Student: The target is the bacterial mRNA interferase HigB: MHIISQKKLRDFWTIQPKAELDLRKWYAFVRRCHWRNSADIKAVFATASFFRGNRVVFNIGGNNFRLVVKMVYQSFRVYVRFVGTHAEYDRIDAETI

The starting minibinder is: QQRREYTEAEEERAADEIFRRIQRESGSFSSPLEGFERLLDAMDRAIERMDEASSARLSARVYRRFQQ

The two are predicted to dock like this:
Amino acid sequence: MHIISQKKLRDFWTIQPKAELDLRKWYAFVRRCHWRNSADIKAVFATASFFRGNRVVFNIGGNNFRLVVKMVYQSFRVYVRFVGTHAEYDRIDAETI
Amino acid sequence: QQRREYTEAEEERAADEIFRRIQRESGSFSSPLEGFERLLDAMDRAIERMDEASSARLSARVYRRFQQ
Repeated sequence: MHIISQKKLRDFWTIQPKAELDLRKWYAFVRRCHWRNSADIKAVFATASFFRGNRVVFNIGGNNFRLVVKMVYQSFRVYVRFVGTHAEYDRIDAETI
Repeated sequence: QQRREYTEAEEERAADEIFRRIQRESGSFSSPLEGFERLLDAMDRAIERMDEASSARLSARVYRRFQQ
């Protein structure tokens, strides 16, 4: 997958160092994937949540951090929309952010 | 080489071989992230001989096992 962009991940782990290793592993692995649908994602990330508009929410560092992406499967792109703590995630709408 | 379907047993053996190789090299890694990148490089080589479905299953197995 083409991930757009690592900058949002880096900006977050600069202020939250506890997230860095897990986010960098997520980035490194997902760049090598060719996901065609949500089932391909669920096979790897059993705890991922799926929303309208090809939105996916990953649990990072157990339940500590949330990563919201928008999938464009046709072009193998992953748009990073949000990364934050569980509390910060409760303040956003995963479908629209 | 022609890609083929792998059985569950073959996929598990391939994953075991990848992890054994990375364990033997682990003394030379400068960080946990380097170890993970090396694991993914070994995975990329292993999937070259697999069909798409088998490749996806092995990739999922490797990622989940590393997180344990």

Tutor: All structures here are models, and the effects on binding are estimates drawn from them, untested by experiment.

Student: The binder's L33, in its second helix, packs against the target's R24. Up, down or flat: what does L33R do to binding?

Tutor: Down, and sharply, in the prediction. The model finds no reliable bound arrangement. A likely reason is that a greasy side chain gives way to a positive charge beside the target's positive R24 and K25.

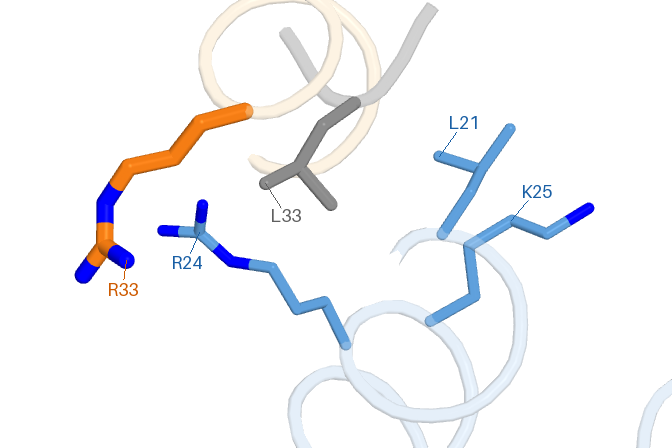
L33R laid onto the earlier design's pose near target L21, R24 and K25, with the old side chain gray, the new one orange and target residues blue. The close-ups each come from a single predicted structure, whose polar contacts are dashed; some don't hold up in repeat predictions, and the text doesn't count them.

Student: In the same helix, E37 forms a salt bridge with the target's R32. What is the expected outcome of E37R?

Tutor: Probably unchanged binding. The bridge goes, the arginine sits near the like charge of target R24, and binder Q67 loses its hydrogen bond to target K25. The contacts don't explain why this is tolerated, though binder D41 and D44 also pair with R32 and may suffice. The template, our best design so far, remains the starting sequence.

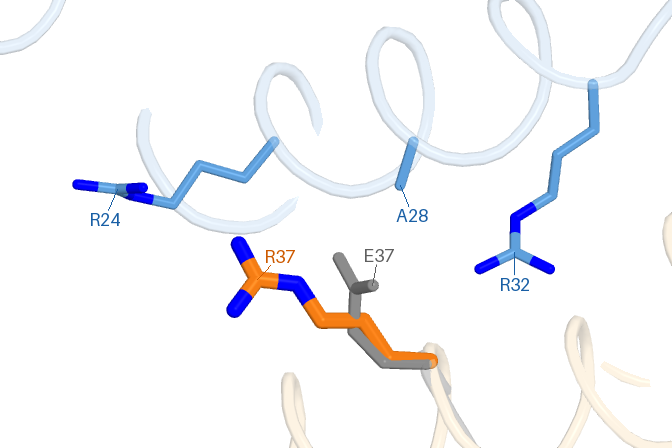
E37R with target R24, A28 and R32.

Student: Binder F36 rests against target K25, A28 and F29. Does F36L undermine what the template does well?

Tutor: Yes, predicted binding weakens, and the binder can't be placed with confidence. Leucine is hydrophobic too, but smaller and branched, so it may not cover the surface that a flat ring does.

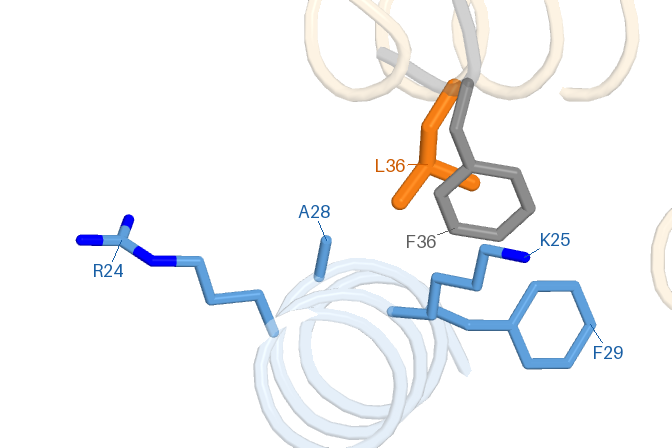
F36L with target R24, K25, A28 and F29.

Student: Binder P32, also in the second helix, only grazes target L21. If P32E were the only difference, would binding remain the same?

Tutor: No, it is predicted to increase. The glutamate packs against L21 and makes a salt bridge with target K25. It seems to suit both neighbors, offering a short carbon stem to the leucine and a negative tip to the lysine. P32E joins the template.

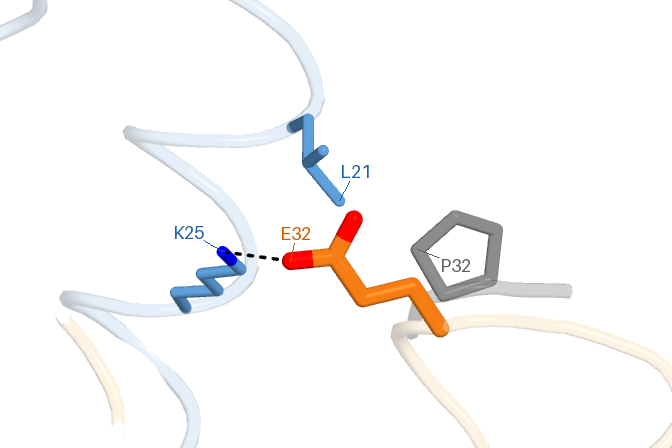
P32E with target L21 and K25.

Student: In the binder's third helix, Y63 touches target F29, V44 and F45. Is it true that Y63V would leave binding unaffected?

Tutor: No, modeled binding drops. Valine reaches only F29, and is probably too short to span this hydrophobic patch as the tyrosine ring does.

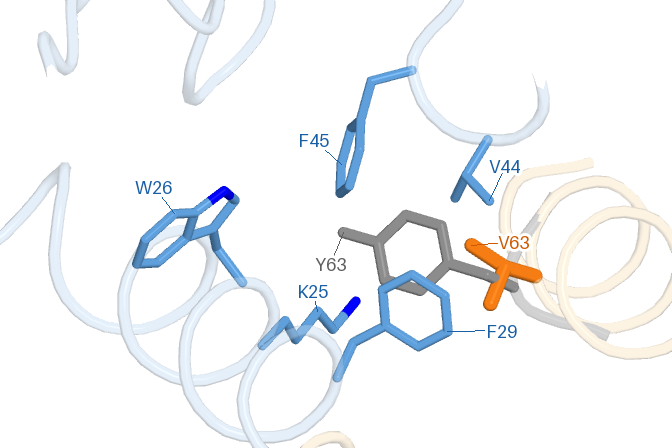
Y63V with target K25, W26, F29, V44 and F45.

Student: Binder L40, in the second helix, lies against target A28, F29 and R32. Would you classify L40W as affinity-enhancing, affinity-reducing or neutral?

Tutor: Affinity-reducing, by prediction. Tryptophan touches the same residues, but the interface shifts around it. Binder L33, A60 and Y63 pick up target L21, F29 and K25, respectively. Meanwhile binder E32 and D41 lose their salt bridges, and F36 comes off target F29. The larger ring appears to unsettle contacts that leucine accommodates.

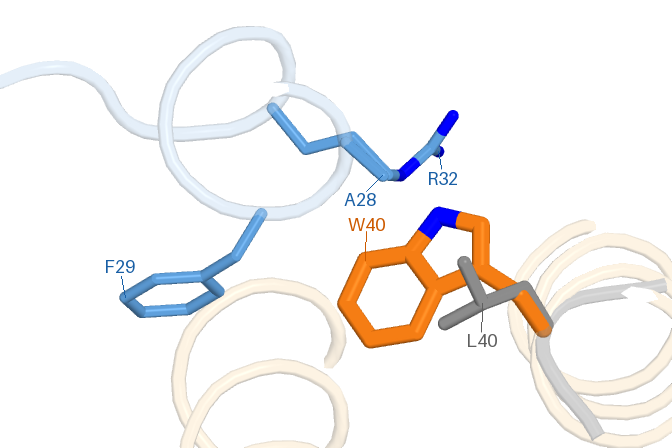
L40W with target A28, F29 and R32, the old binder laid onto the new pose.

Student: The next variant combines F36E and E37W, replacing the ring against target K25, A28 and F29 and the acid paired with target R32. Up, down or flat?

Tutor: Far down in the prediction, with no trustworthy complex. Putting a charge where a ring packs is a plausible cause, especially as even leucine falls short there. But the mutations arrive together, so their effects can't be separated.

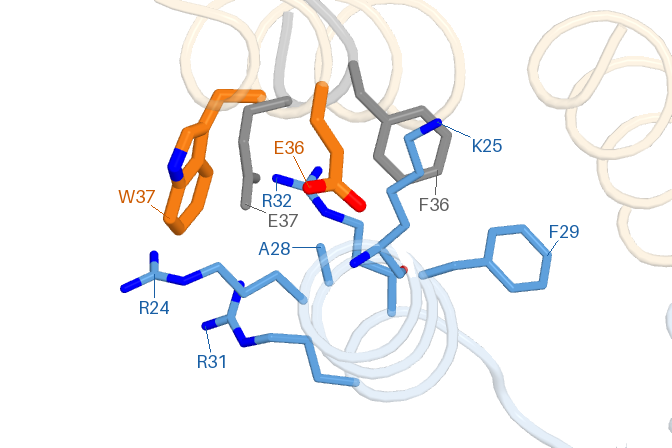
F36E and E37W laid onto the earlier design's pose, with target R24, K25, A28, F29, R31 and R32.

Student: Binder S59, in the third helix, touches target F29. What should we expect from S59V?

Tutor: Probably diminished binding. Valine still touches F29, and binder D44 gains packing against target R32, so the contacts give no clear explanation. Valine's branching may fit this helical position poorly, but that is a guess.

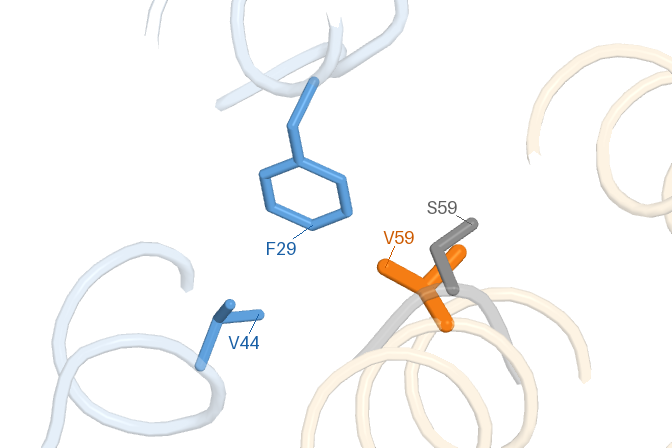
S59V with target F29 and V44.

Student: Its neighbor A60 just brushes target A43 and V44. Does A60V undermine the template?

Tutor: No, it keeps pace in the prediction. Valine packs against A43, so there seems to be room for it, but the added contact brings no clear benefit. The template keeps alanine.

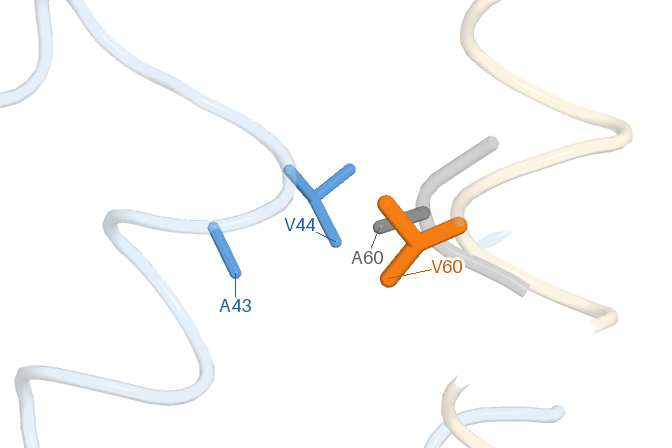
A60V with target A43 and V44.

Student: Back to binder Y63, on target F29, V44 and F45. With Y63L as the only difference, would binding remain the same?

Tutor: No, it is expected to decrease steeply, and the model no longer settles on a convincing complex. Hydrophobicity alone seems insufficient here, though it is unclear why leucine fares even worse than the smaller valine.

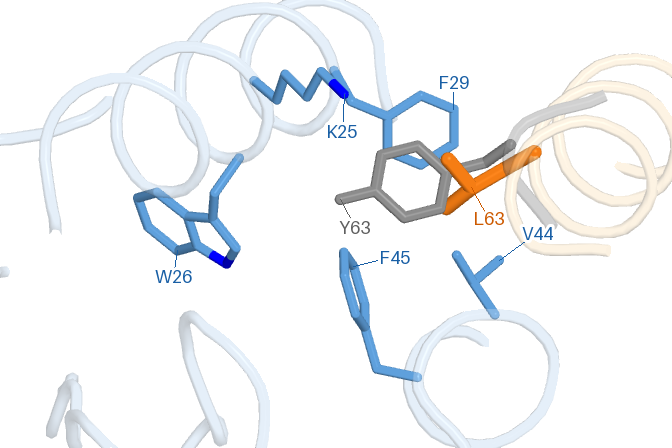
Y63L with target K25, W26, F29, V44 and F45.

Student: Binder E37 and D44 each form a salt bridge with target R32. Is it true that E37D together with D44I would leave binding unaffected?

Tutor: No, computed binding drops. The shorter D37 keeps its bridge, while I44 can only pack against the arginine. Losing the charge at binder position 44 is a reasonable suspect, but neither mutation is tested alone.

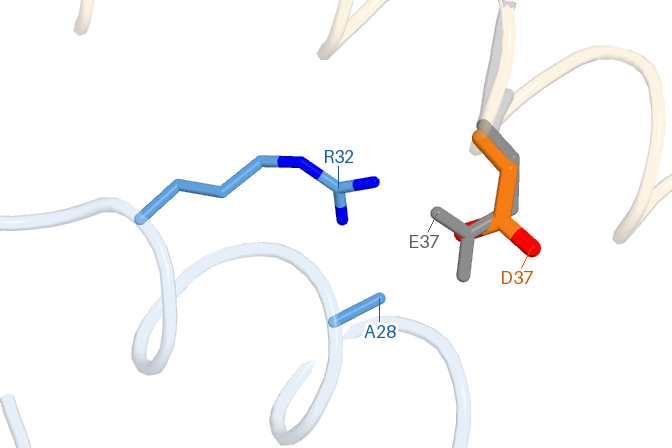
E37D with target A28 and R32.

Student: How would you classify Y63I, which puts isoleucine in place of the ring on target F29, V44 and F45?

Tutor: As affinity-reducing in the model. Isoleucine holds on to F29 and V44 but misses F45, and binder S59 loses touch with F29. Taken with valine and leucine, this suggests that the patch needs the reach and broad face of an aromatic ring.

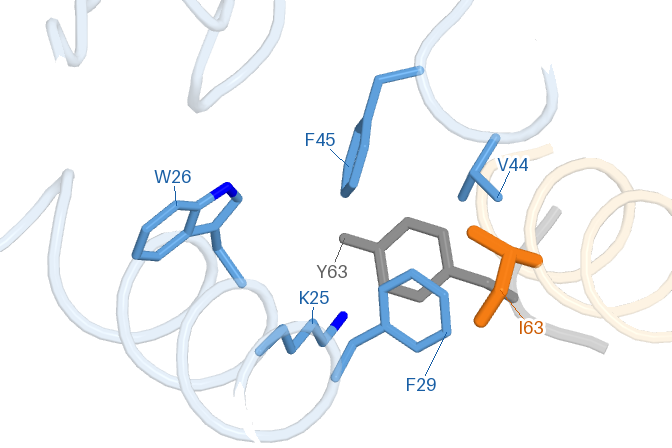
Y63I with target K25, W26, F29, V44 and F45.

Student: The template's E32 packs against target L21 and pairs with K25. Up, down or flat for E32H?

Tutor: Predicted binding goes down. Histidine makes only glancing contact with either residue and has no negative charge to offer the lysine. That supports the idea that glutamate itself helps here, beyond simply replacing proline.

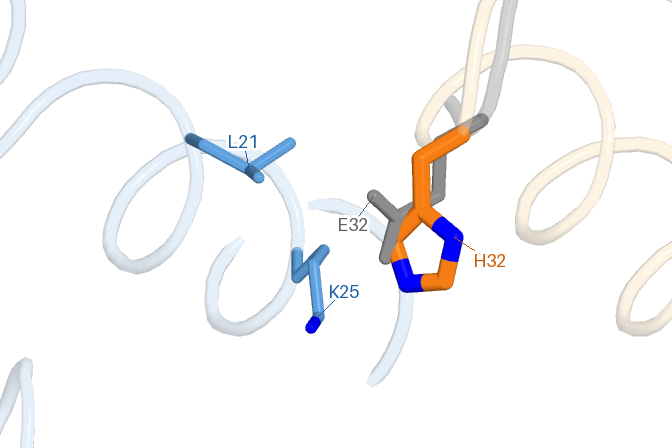
E32H with target L21 and K25.

Student: Near the end of the third helix, binder F66 packs against target K25. What is the expected outcome of F66H?

Tutor: Probably much improved binding. Histidine forms a hydrogen bond with K25. An uncharged histidine has a ring nitrogen that can accept such a bond from lysine's amino group, which phenylalanine lacks, and this may account for the gain. F66H joins P32E in the template.

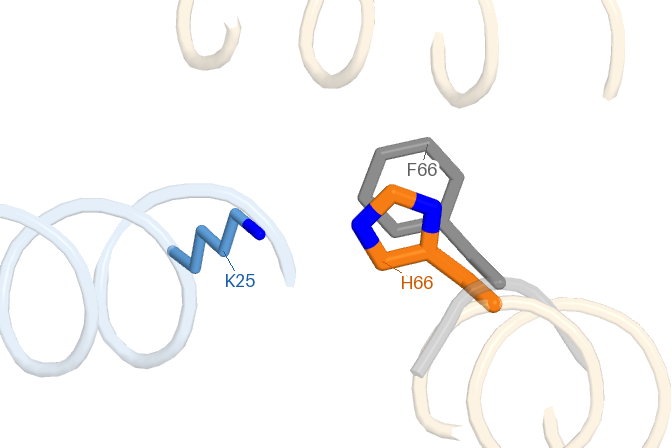
F66H with target K25.

Student: With that template, does L40W undermine things? The leucine it replaces sits against target A28, F29 and R32.

Tutor: Yes, and severely, according to the model. Tryptophan keeps F29 and R32 but loses A28. Binder M43 and S59 also come off target F29, and A60 comes off target V44. In both templates, the extra bulk seems to displace neighboring contacts.

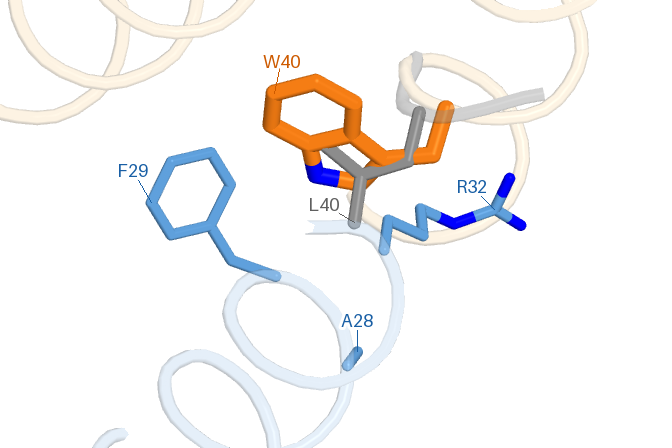
L40W in the template carrying H66, with target A28, F29 and R32.

Student: Now L33F comes with Y63W. The leucine touches target R24, and the tyrosine touches target F29, V44 and F45. If these were the only differences, would binding remain the same?

Tutor: No, the prediction is an increase. F33 spreads across target L21, R24, K25 and A28. W63 keeps the tyrosine's partners and adds target K25 and W26. Binder H66 also gains packing on K25, while F36 loses target F29. Both larger rings plausibly cover more nonpolar surface, including the carbon stems of lysine and arginine, but neither can be credited individually. Both enter the template.

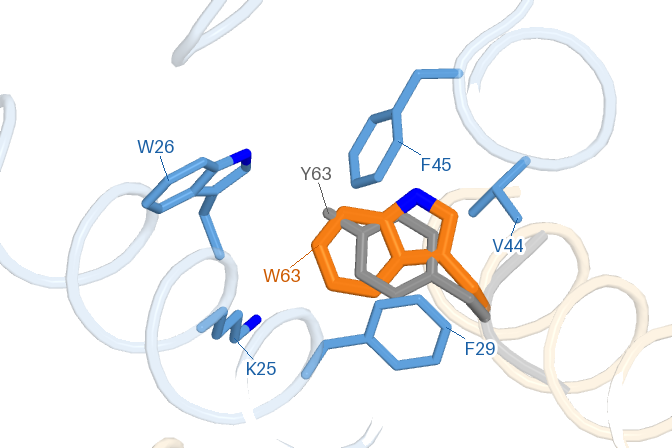
Y63W with target K25, W26, F29, V44 and F45.

Student: Binder F36 now packs only against target K25. Is it true that F36Y would leave binding unaffected?

Tutor: No, binding is predicted to drop. Tyrosine keeps that packing and adds a hydrogen bond to the backbone of K25. However, binder W63 loses target K25 and W26, and H66 no longer packs on K25. The added hydroxyl may crowd these neighbors, costing more than its bond provides. The template keeps F36.

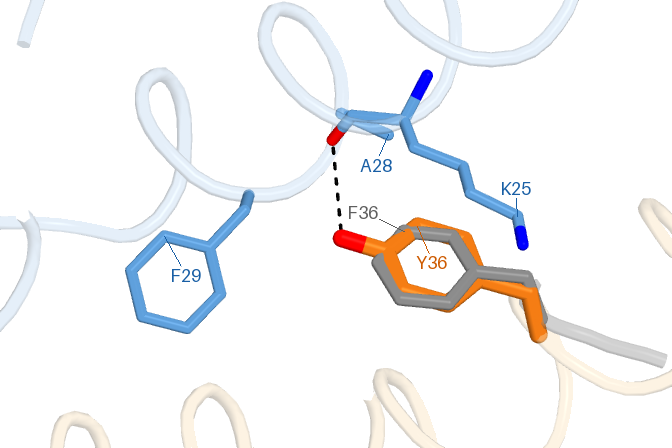
F36Y with target K25, A28 and F29.

Student: Which design comes out best overall?

Tutor: The one carrying P32E, L33F, Y63W and F66H. It has a confidently modeled interface and is predicted to bind far better than the start.

Its sequence is: QQRREYTEAEEERAADEIFRRIQRESGSFSSEFEGFERLLDAMDRAIERMDEASSARLSARVWRRHQQ

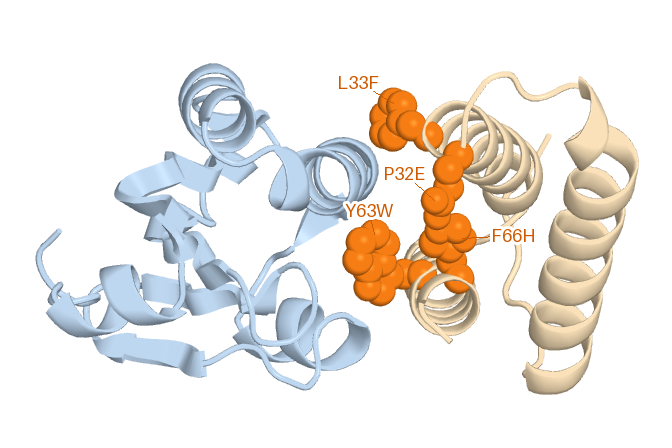
The final complex, with the target pale blue, the binder pale orange and side chains that differ from the start as orange spheres.

Student: So what does HigB want from a binder?

Tutor: The predictions favor surrounding the target's K25. Binder E32 supplies a negative charge, H66 supplies a hydrogen bond, and the rings of F33, F36 and W63 pack against it.

They also favor a large aromatic at binder position 63, spanning target W26, F29, V44 and F45, although tryptophan's advantage appears only alongside F33. Binder L40, M43, S59 and A60 fill in around that patch, and R64 hydrogen-bonds to the backbone of target A43. Acids meet the target's arginines, with binder D41 and D44 on R32 and E52 on R36, while the acid at binder position 37 looks dispensable.

On the binder, the predictions argue against arginine at 33, histidine at 32, tryptophan at 40, valine at 59 and branched aliphatic side chains at 63. At 36, phenylalanine does better than leucine or tyrosine. Across these models, added bulk or a new hydrogen bond is favored only when the surrounding contacts largely survive.